Biochemist: The target is FliS, a flagellar secretion chaperone from Bacillus subtilis: MAIQNPYTAYQQNSVNTATPGELTLMLYNGCLKFIRLAAQAIENDDMERKNENLIKAQNIIQELNFTLNRNIELSASMGAMYDYMYRRLVQANIKNDTGMLAEVEGYVTDFRDAWKQAIQSERKDRHGSGGIA

The starting binder is a nanobody, numbered sequentially along its chain: QLQLVESGGGLVQAGGSMRLSCAASGTSKANYMGWHRQAPGKQRELVARILFRATEYDDSVKGRFTISRDNTKNTVYLQMNSLKVEDTAVYYCAAAYMNVNTLGLERDYWGQGTQVTVSS

Here is the predicted structure of the unmutated complex.
């Protein structure tokens, strides 16, 4: 039967059992998709699709912010960035401003790319030195 | 164990410039590198940081301070221009790494601090 929770279906359609870091990477990629779809919707004067996609992007930002380990003093800086991204997406939605969307897309791209590198670096460290790979 | 070593502090006249450096031991790039400061009787506060590639500055230093990093040396710099007496503080280097199994920064690391004194 069809899966009722879209988030669960998203996980099941992914590569096997994803690690927490890989799940975060999927969230960044989803956020980028929804921002880009919202920008296209603004260009096509489709306010319903714009709102739908921006709400999805905002929900992803909230999930990322919710999962932060707040026992780490420096995680406040990540939280502040997620808070800014959320507010900027709200402003972009109200003003139909694709420039604000491009700004947020840039930040999410930076986070996604750095996260990819962190995943790859962690895998290399776990497998040791040399060409064993 | 990551170790952070600050350098470059000292005494400078108001209006002057100073550059702080912080080298991280180890070969892995920190995902967060930044500068925080603590003035006498105050709590430690953010000055400037790089989180992945996104920068942030405290409003009091915007336009006067510039943070940069050299990933090949795992080093972060703080160029401080137009210094004011209120910039007097101990400046701490901070770094943190992503833990791919915890969805965020895992631990923070702090240097021992370097004194910056701005005289009038």
């Amino acid at each position: 039967m069809a899966i009722q929770n879209p988030y669960t279906a998203y996980q099941q359609n992914s590569v096997n059992t994803a690690t927490p870091g890989e799940l975060t990477l999927m969230l960044y990629n989803g956020c980028l998709k929804f921002i880009r779809l919202a920008a296209q919707a603004i260009e096509n004067d489709d306010m319903e699709r714009k709102n739908e996609n921006l709400i999805k992007a905002q929900n992803i930002i909230q999930e990322l912010n919710f999962t932060l380990n707040r026992n780490i003093e420096l995680s406040a800086s990540m939280g502040a960035m997620y808070d800014y991204m959320y507010r900027r997406l709200v402003q972009a939605n109200i003003k139909n401003d694709t420039g604000m969307l491009a700004e947020v897309e840039g930040y999410v791209t930076d986070f996604r790319d750095a996260w990819k590198q962190a995943i790859q670096s962690e895998r290399k460290d776990r497998h040791g030195s040399g060409g064993i790979a | 164990q990551l170790q952070l070593v600050e350098s470059g502090g000292g005494l400078v006249q108001a209006g002057g410039s100073m550059r702080l450096s912080c080298a991280a031991s180890g070969t892995s790039k920190a995902n967060y590198m930044g500068w925080h400061r603590q003035a006498p009787g105050k709590q430690r506060e953010l000055v400037a940081r790089i989180l992945f590639r996104a920068t942030e500055y405290d409003d009091s230093v915007k336009g006067r301070f510039t943070i940069s990093r050299d990933n090949t040396k795992n080093t972060v710099y703080l160029q401080m221009n137009s210094l004011k007496v209120e910039d007097t503080a101990v400046y701490y280097c901070a770094a943190a790494y992503m833990n791919v199994n915890t969805l965020g920064l895992e631990r923070d690391y702090w240097g021992q601090g370097t004194q910056v004194t701005v005289s009038s």

How does it sit?

Structural biologist: Against a mostly helical surface. Its CDR2 and CDR3 loops cover a hydrophobic patch including the target's Met78, Phe111 and Trp115, while binder Arg44 and Arg53 form salt bridges with target Glu73 and Asp110, respectively. These structures and all binding changes are computed, not measured.

Biochemist: Binder Ala54 touches the target's Met81, Met98 its Met78 and Trp115, and Leu103 its Pro20. Are A54F, M98T and L103T together a help, a hindrance or neither?

Structural biologist: A predicted hindrance, so the start remains the running best. The variant has no reliable placement, so contacts cannot show which substitution is responsible.

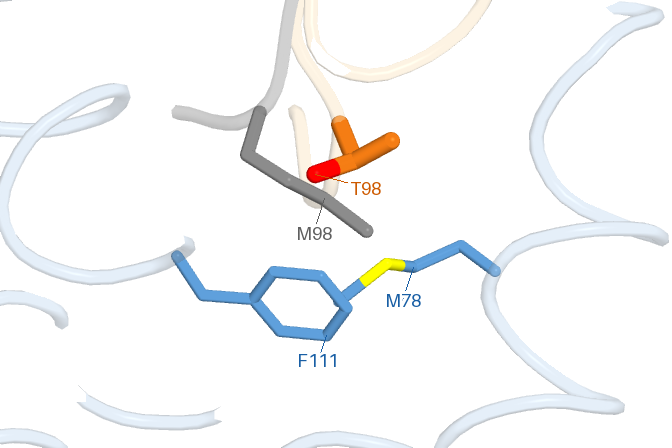
M98T near target Met78 and Phe111, with the old binder overlaid on the new pose, the old side chain gray, the new one orange and target residues blue. In every panel, a dashed line is a polar contact in that particular model; the text goes by what most predictions agree on, which may be fewer bonds.

Biochemist: Binder Arg49 grazes target Ser77 and Met81. Is binding lost with R49I?

Structural biologist: No, it is predicted to be preserved. Isoleucine rests against both, and binder Tyr32 gains hydrogen bonds to the target backbone, but without a net benefit. Arg49 stays.

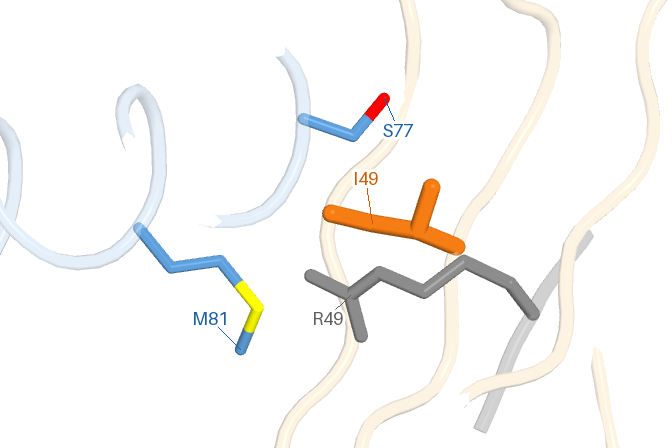
R49I beside target Ser77 and Met81.

Biochemist: Binder Asn101 has no lasting contact, Leu103 meets target Pro20, and Gly104 brushes target Trp115. N101L, L103V and G104F: good idea or bad?

Structural biologist: Good, though predicted affinity rises only slightly. This becomes the running best. Of the three, only Leu101 makes a steady contact, with target Glu122, while target Glu73 switches its salt bridge from binder Arg44 to Arg49. No single substitution can take the credit.

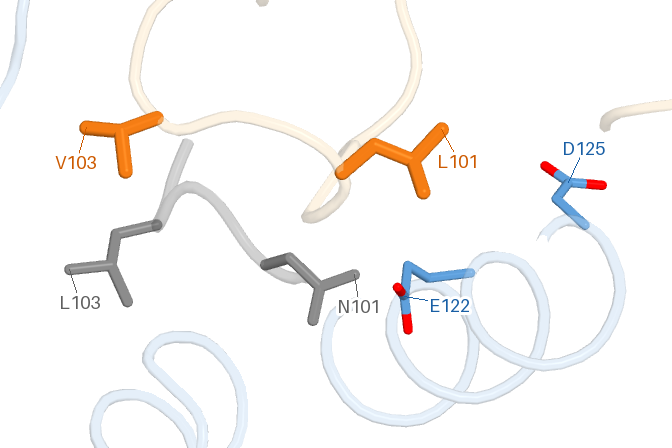
L103V and N101L with target Glu122 and Asp125, the old binder overlaid on the new pose.

Biochemist: Binder Phe52 contacts target Asp110, Phe111 and Ala114; Met98 contacts target Met78, Phe111, Ala114 and Trp115; Leu101 contacts target Glu122. Does the F52L, M98F, L101N variant bind more tightly than the running best?

Structural biologist: Yes, it is modelled as tighter, and all three carry forward. Leu52 and Phe98 keep the same partners, Asn101 only skims the target, and the Arg44 salt bridge returns. The hydrophobic fit may improve, but the individual effects are unresolved.

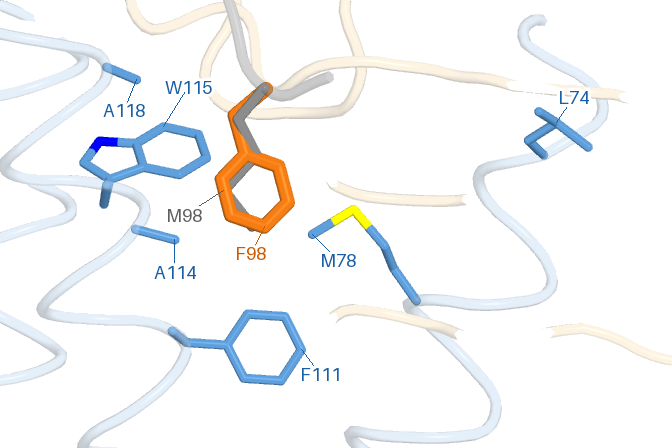
M98F among target Met78, Phe111, Ala114 and Trp115.

Biochemist: Binder Tyr32 lies against target Leu74 and Ser77. What is the expected outcome of Y32I?

Structural biologist: Probably unchanged binding, so Tyr32 stays. Isoleucine retains the Leu74 contact, suggesting that the aromatic ring is dispensable.

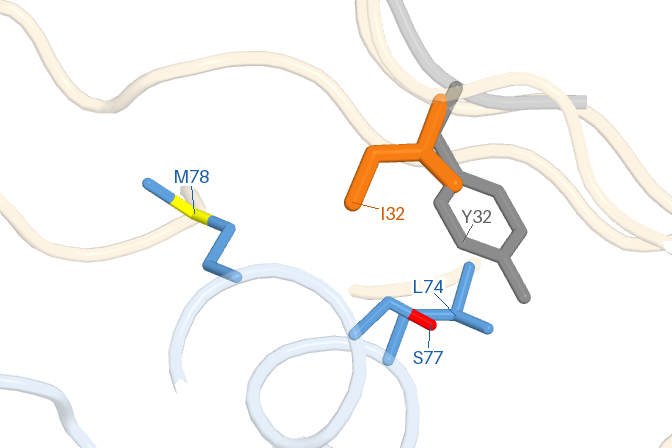
Y32I near target Leu74, Ser77 and Met78.

Biochemist: Binder Phe104 now leans on target Leu68 and Asn69. What is your verdict on F104G?

Structural biologist: A help, by prediction, and it is kept. Glycine makes only glancing contact with target Leu68, Met78 and Trp115. Lacking a side chain, it may relieve crowding or let CDR3 bend more comfortably.

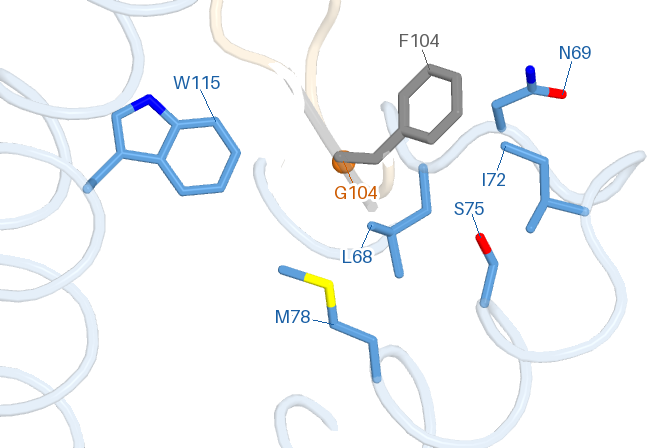
F104G near target Leu68, Asn69, Met78 and Trp115.

Biochemist: Binder Leu52 covers target Asp110, Phe111 and Ala114. Is binding lost with L52N?

Structural biologist: Yes, predicted binding declines, so Leu52 stays. Asparagine keeps Ala114 and hydrogen-bonds to target Gln117, but leaves the other partners, and binder Arg53 loses its salt bridge. A small polar amide is probably a poor cover for this largely nonpolar patch.

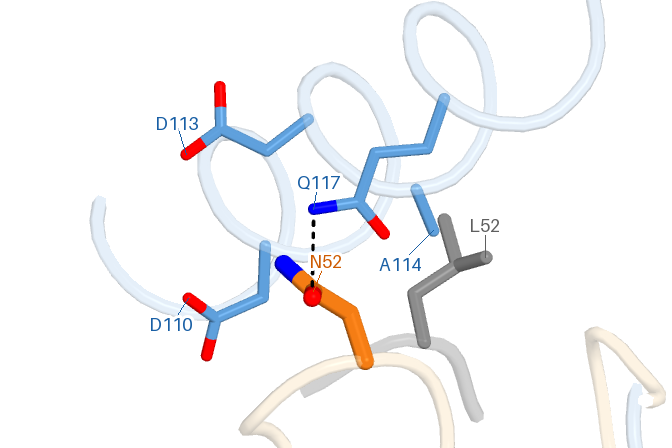
L52N with target Asp110, Ala114 and Gln117, the old binder overlaid on the new pose.

Biochemist: Binder Arg53 pairs with target Asp110. Asn101 and Thr102 graze the target's Pro20, and Thr102 also its Trp115. R53H, N101L and T102Y: good idea or bad?

Structural biologist: Neither, really. Computed binding holds steady, and none is kept. His53 touches and hydrogen-bonds to Asp110, perhaps standing in for the salt bridge. Leu101 and Tyr102 make little or no contact.

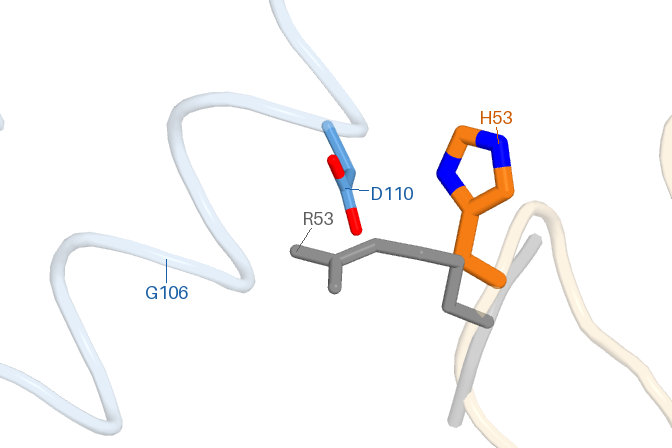
R53H beside target Gly106 and Asp110.

Biochemist: Binder Glu56 brushes target Ser77. Val100 shares a backbone hydrogen bond with the target's Gly21 and touches its Ala118, Ile119 and Glu122. Binder Asp108 meets target Ile72 and Leu74 and hydrogen-bonds to Glu73's backbone, near that residue's negative charge. Do E56Y, V100E and D108I tighten binding?

Structural biologist: No, predicted binding is essentially unchanged, and the running best stands. Tyr56 finds no stable partner. Glu100 keeps the backbone bond but brings a like charge near target Glu122, while Ile108 sheds both a repulsion and a hydrogen bond. Gains and losses may cancel.

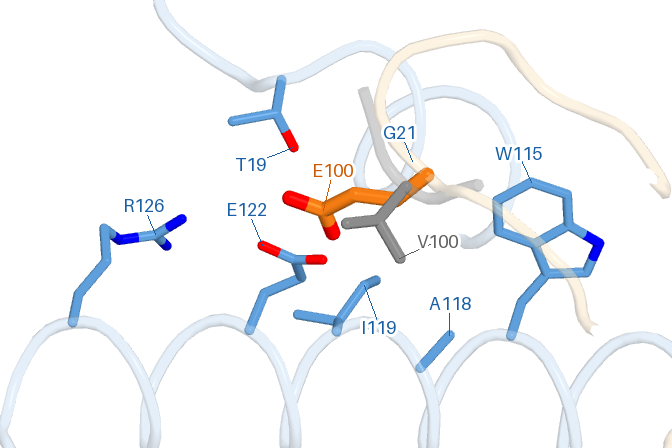
V100E among target Gly21, Trp115, Ile119 and Glu122.

Biochemist: Binder Ala95 scarcely reaches target Leu74. What should we expect from A95L?

Structural biologist: Probably no change in modelled binding, so Ala95 stays. Leucine's contact is just as marginal, so its extra bulk seems to bury little target surface.

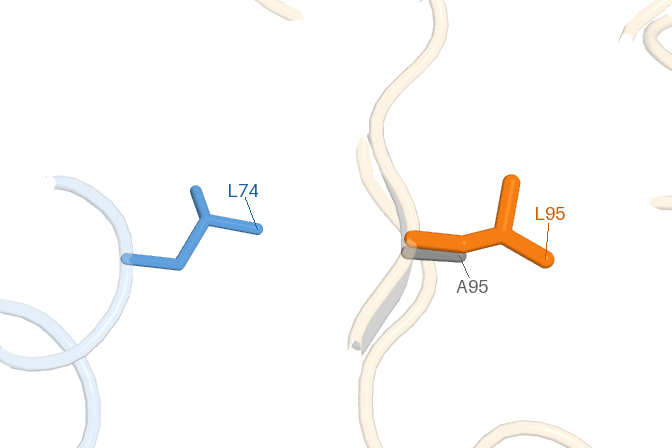
A95L near target Leu74.

Biochemist: Binder Glu106 lightly touches target Ile72. Is E106S a help, a hindrance or neither?

Structural biologist: A predicted help, giving a new running best. Serine's contact is equally faint, so it does not explain the gain. Binder Val100 and Val103 pick up target Trp115 and Pro20, but they also did so in variants that brought no benefit. Removing a negative charge near an acidic target surface may be what matters.

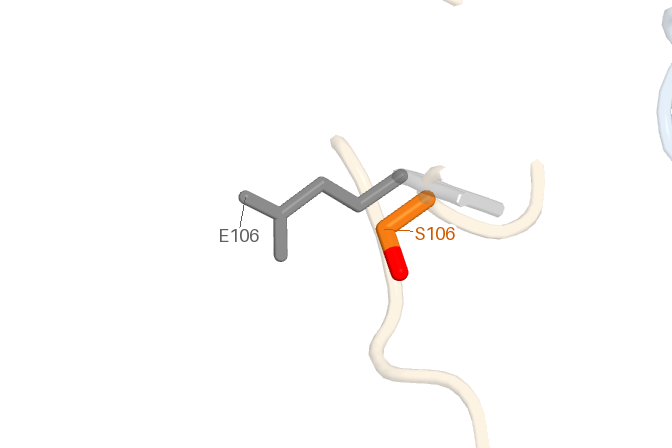
E106S, with no target residue close enough to be drawn.

Biochemist: Back to binder Arg53 and its salt bridge with target Asp110. Is binding lost with R53Y?

Structural biologist: Yes, it is computed to decline, and Arg53 stays. Tyrosine merely rests against Asp110. Since the variant with a hydrogen-bonding histidine held steady, that carboxylate seems to want a polar partner.

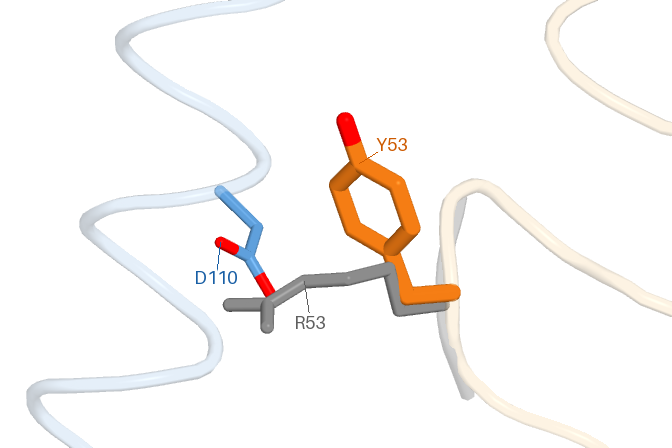
R53Y beside target Asp110.

Biochemist: With binder Leu52 on target Asp110, Phe111 and Ala114, Arg53 in its salt bridge, and Ala95 grazing target Leu74, are L52R, R53Y and A95W a good idea?

Structural biologist: A bad one: predicted binding drops sharply, and none is kept. Arg52 forms a salt bridge with target Asp113 but leaves Phe111, Tyr53 has only a backbone hydrogen bond to Asp110, and Trp95 remains peripheral. Binder Leu51 also loses target Met78 and Met81. The new polar contacts apparently cannot repay the lost packing and original salt bridge.

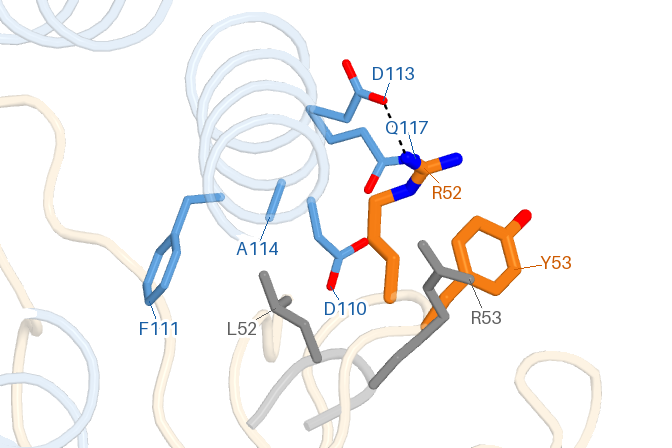
L52R and R53Y near target Asp110, Phe111, Asp113 and Ala114.

Biochemist: Binder Phe98 sits among target Met78, Phe111, Ala114 and Trp115. Does the F98M variant bind more tightly than the running best?

Structural biologist: Yes, it is predicted to, and it carries forward. Methionine keeps those partners, and its flexible chain may fit them better than a rigid ring. The earlier gain that included M98F may therefore have come from the accompanying substitutions.

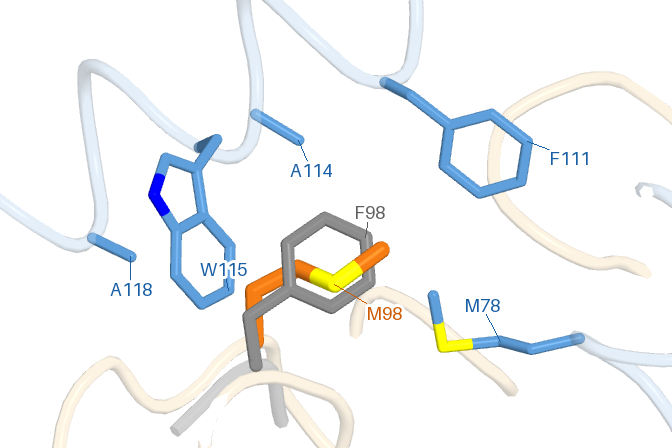
F98M among target Met78, Phe111, Ala114 and Trp115.

Biochemist: Binder Ala30 has no regular partner, Leu52 still covers target Asp110, Phe111 and Ala114, and Ser106 skims target Ile72. What is expected from A30S, L52F and S106E?

Structural biologist: Greatly diminished binding is the prediction, so the running best stands. Ser30 stays unengaged, Phe52 keeps the same partners, and Glu106 brushes target Asn69 and Ile72. Undoing the favorable E106S probably contributes, and the larger ring might too.

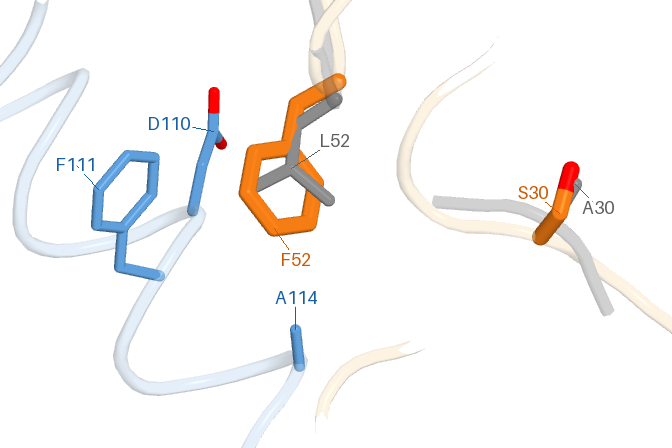
L52F and A30S, with target Asp110, Phe111 and Ala114.

Biochemist: Binder Lys29 makes no consistent contact, Val103 grazes the target's Thr24 and Trp115, and Ser106 its Ile72. Your verdict on K29S, V103L and S106E?

Structural biologist: A hindrance to modelled binding, and none is kept. Leu103 reaches target Pro20, Ser29 and Glu106 add no contacts, and binder Met98 loses target Met78. The glutamate is again a suspect, though not isolated here.

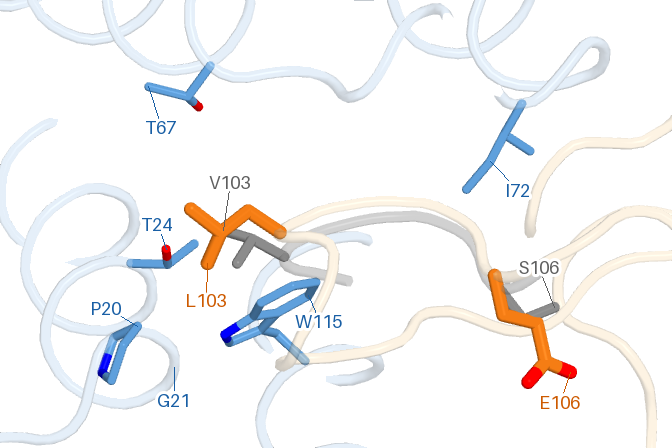
V103L and S106E near target Pro20, Thr24, Ile72 and Trp115.

Biochemist: Which design is best overall?

Structural biologist: The one differing from the start by F52L, L103V and E106S. Its interface is confidently modelled, and it is predicted to bind far better: QLQLVESGGGLVQAGGSMRLSCAASGTSKANYMGWHRQAPGKQRELVARILLRATEYDDSVKGRFTISRDNTKNTVYLQMNSLKVEDTAVYYCAAAYMNVNTVGLSRDYWGQGTQVTVSS

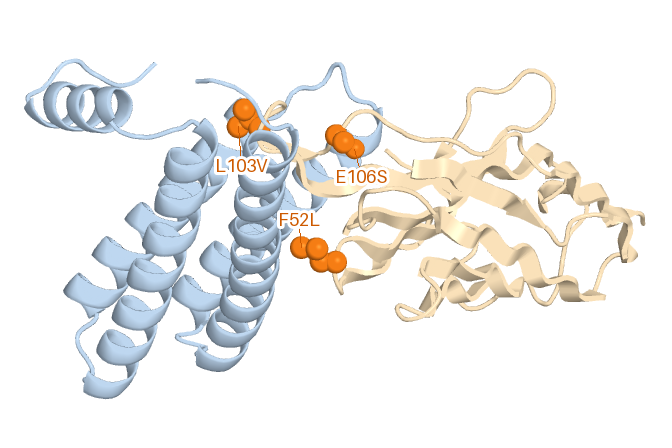
The final complex, with the target pale blue, the binder pale orange and side chains that differ from the start as orange spheres.

Biochemist: So what does FliS want from a binder?

Structural biologist: The predictions favor nonpolar side chains of moderate size at the center. Binder Leu51, Leu52, Met98, Val100 and Leu105 cover the target surface around Leu74, Met78, Phe111, Ala114 and Trp115. At the rim, binder Arg44 pairs with target Glu73, and target Asp110 prefers arginine, or possibly histidine, at binder position 53. In CDR3, they favor glycine at 104 and serine at 106, although both hardly touch the target.

They argue against asparagine and probably arginine at binder position 52, tyrosine at 53, phenylalanine at 98 or 104, and glutamate at 106. Greater hydrophobicity alone, as at 49 or 95, brings no predicted gain.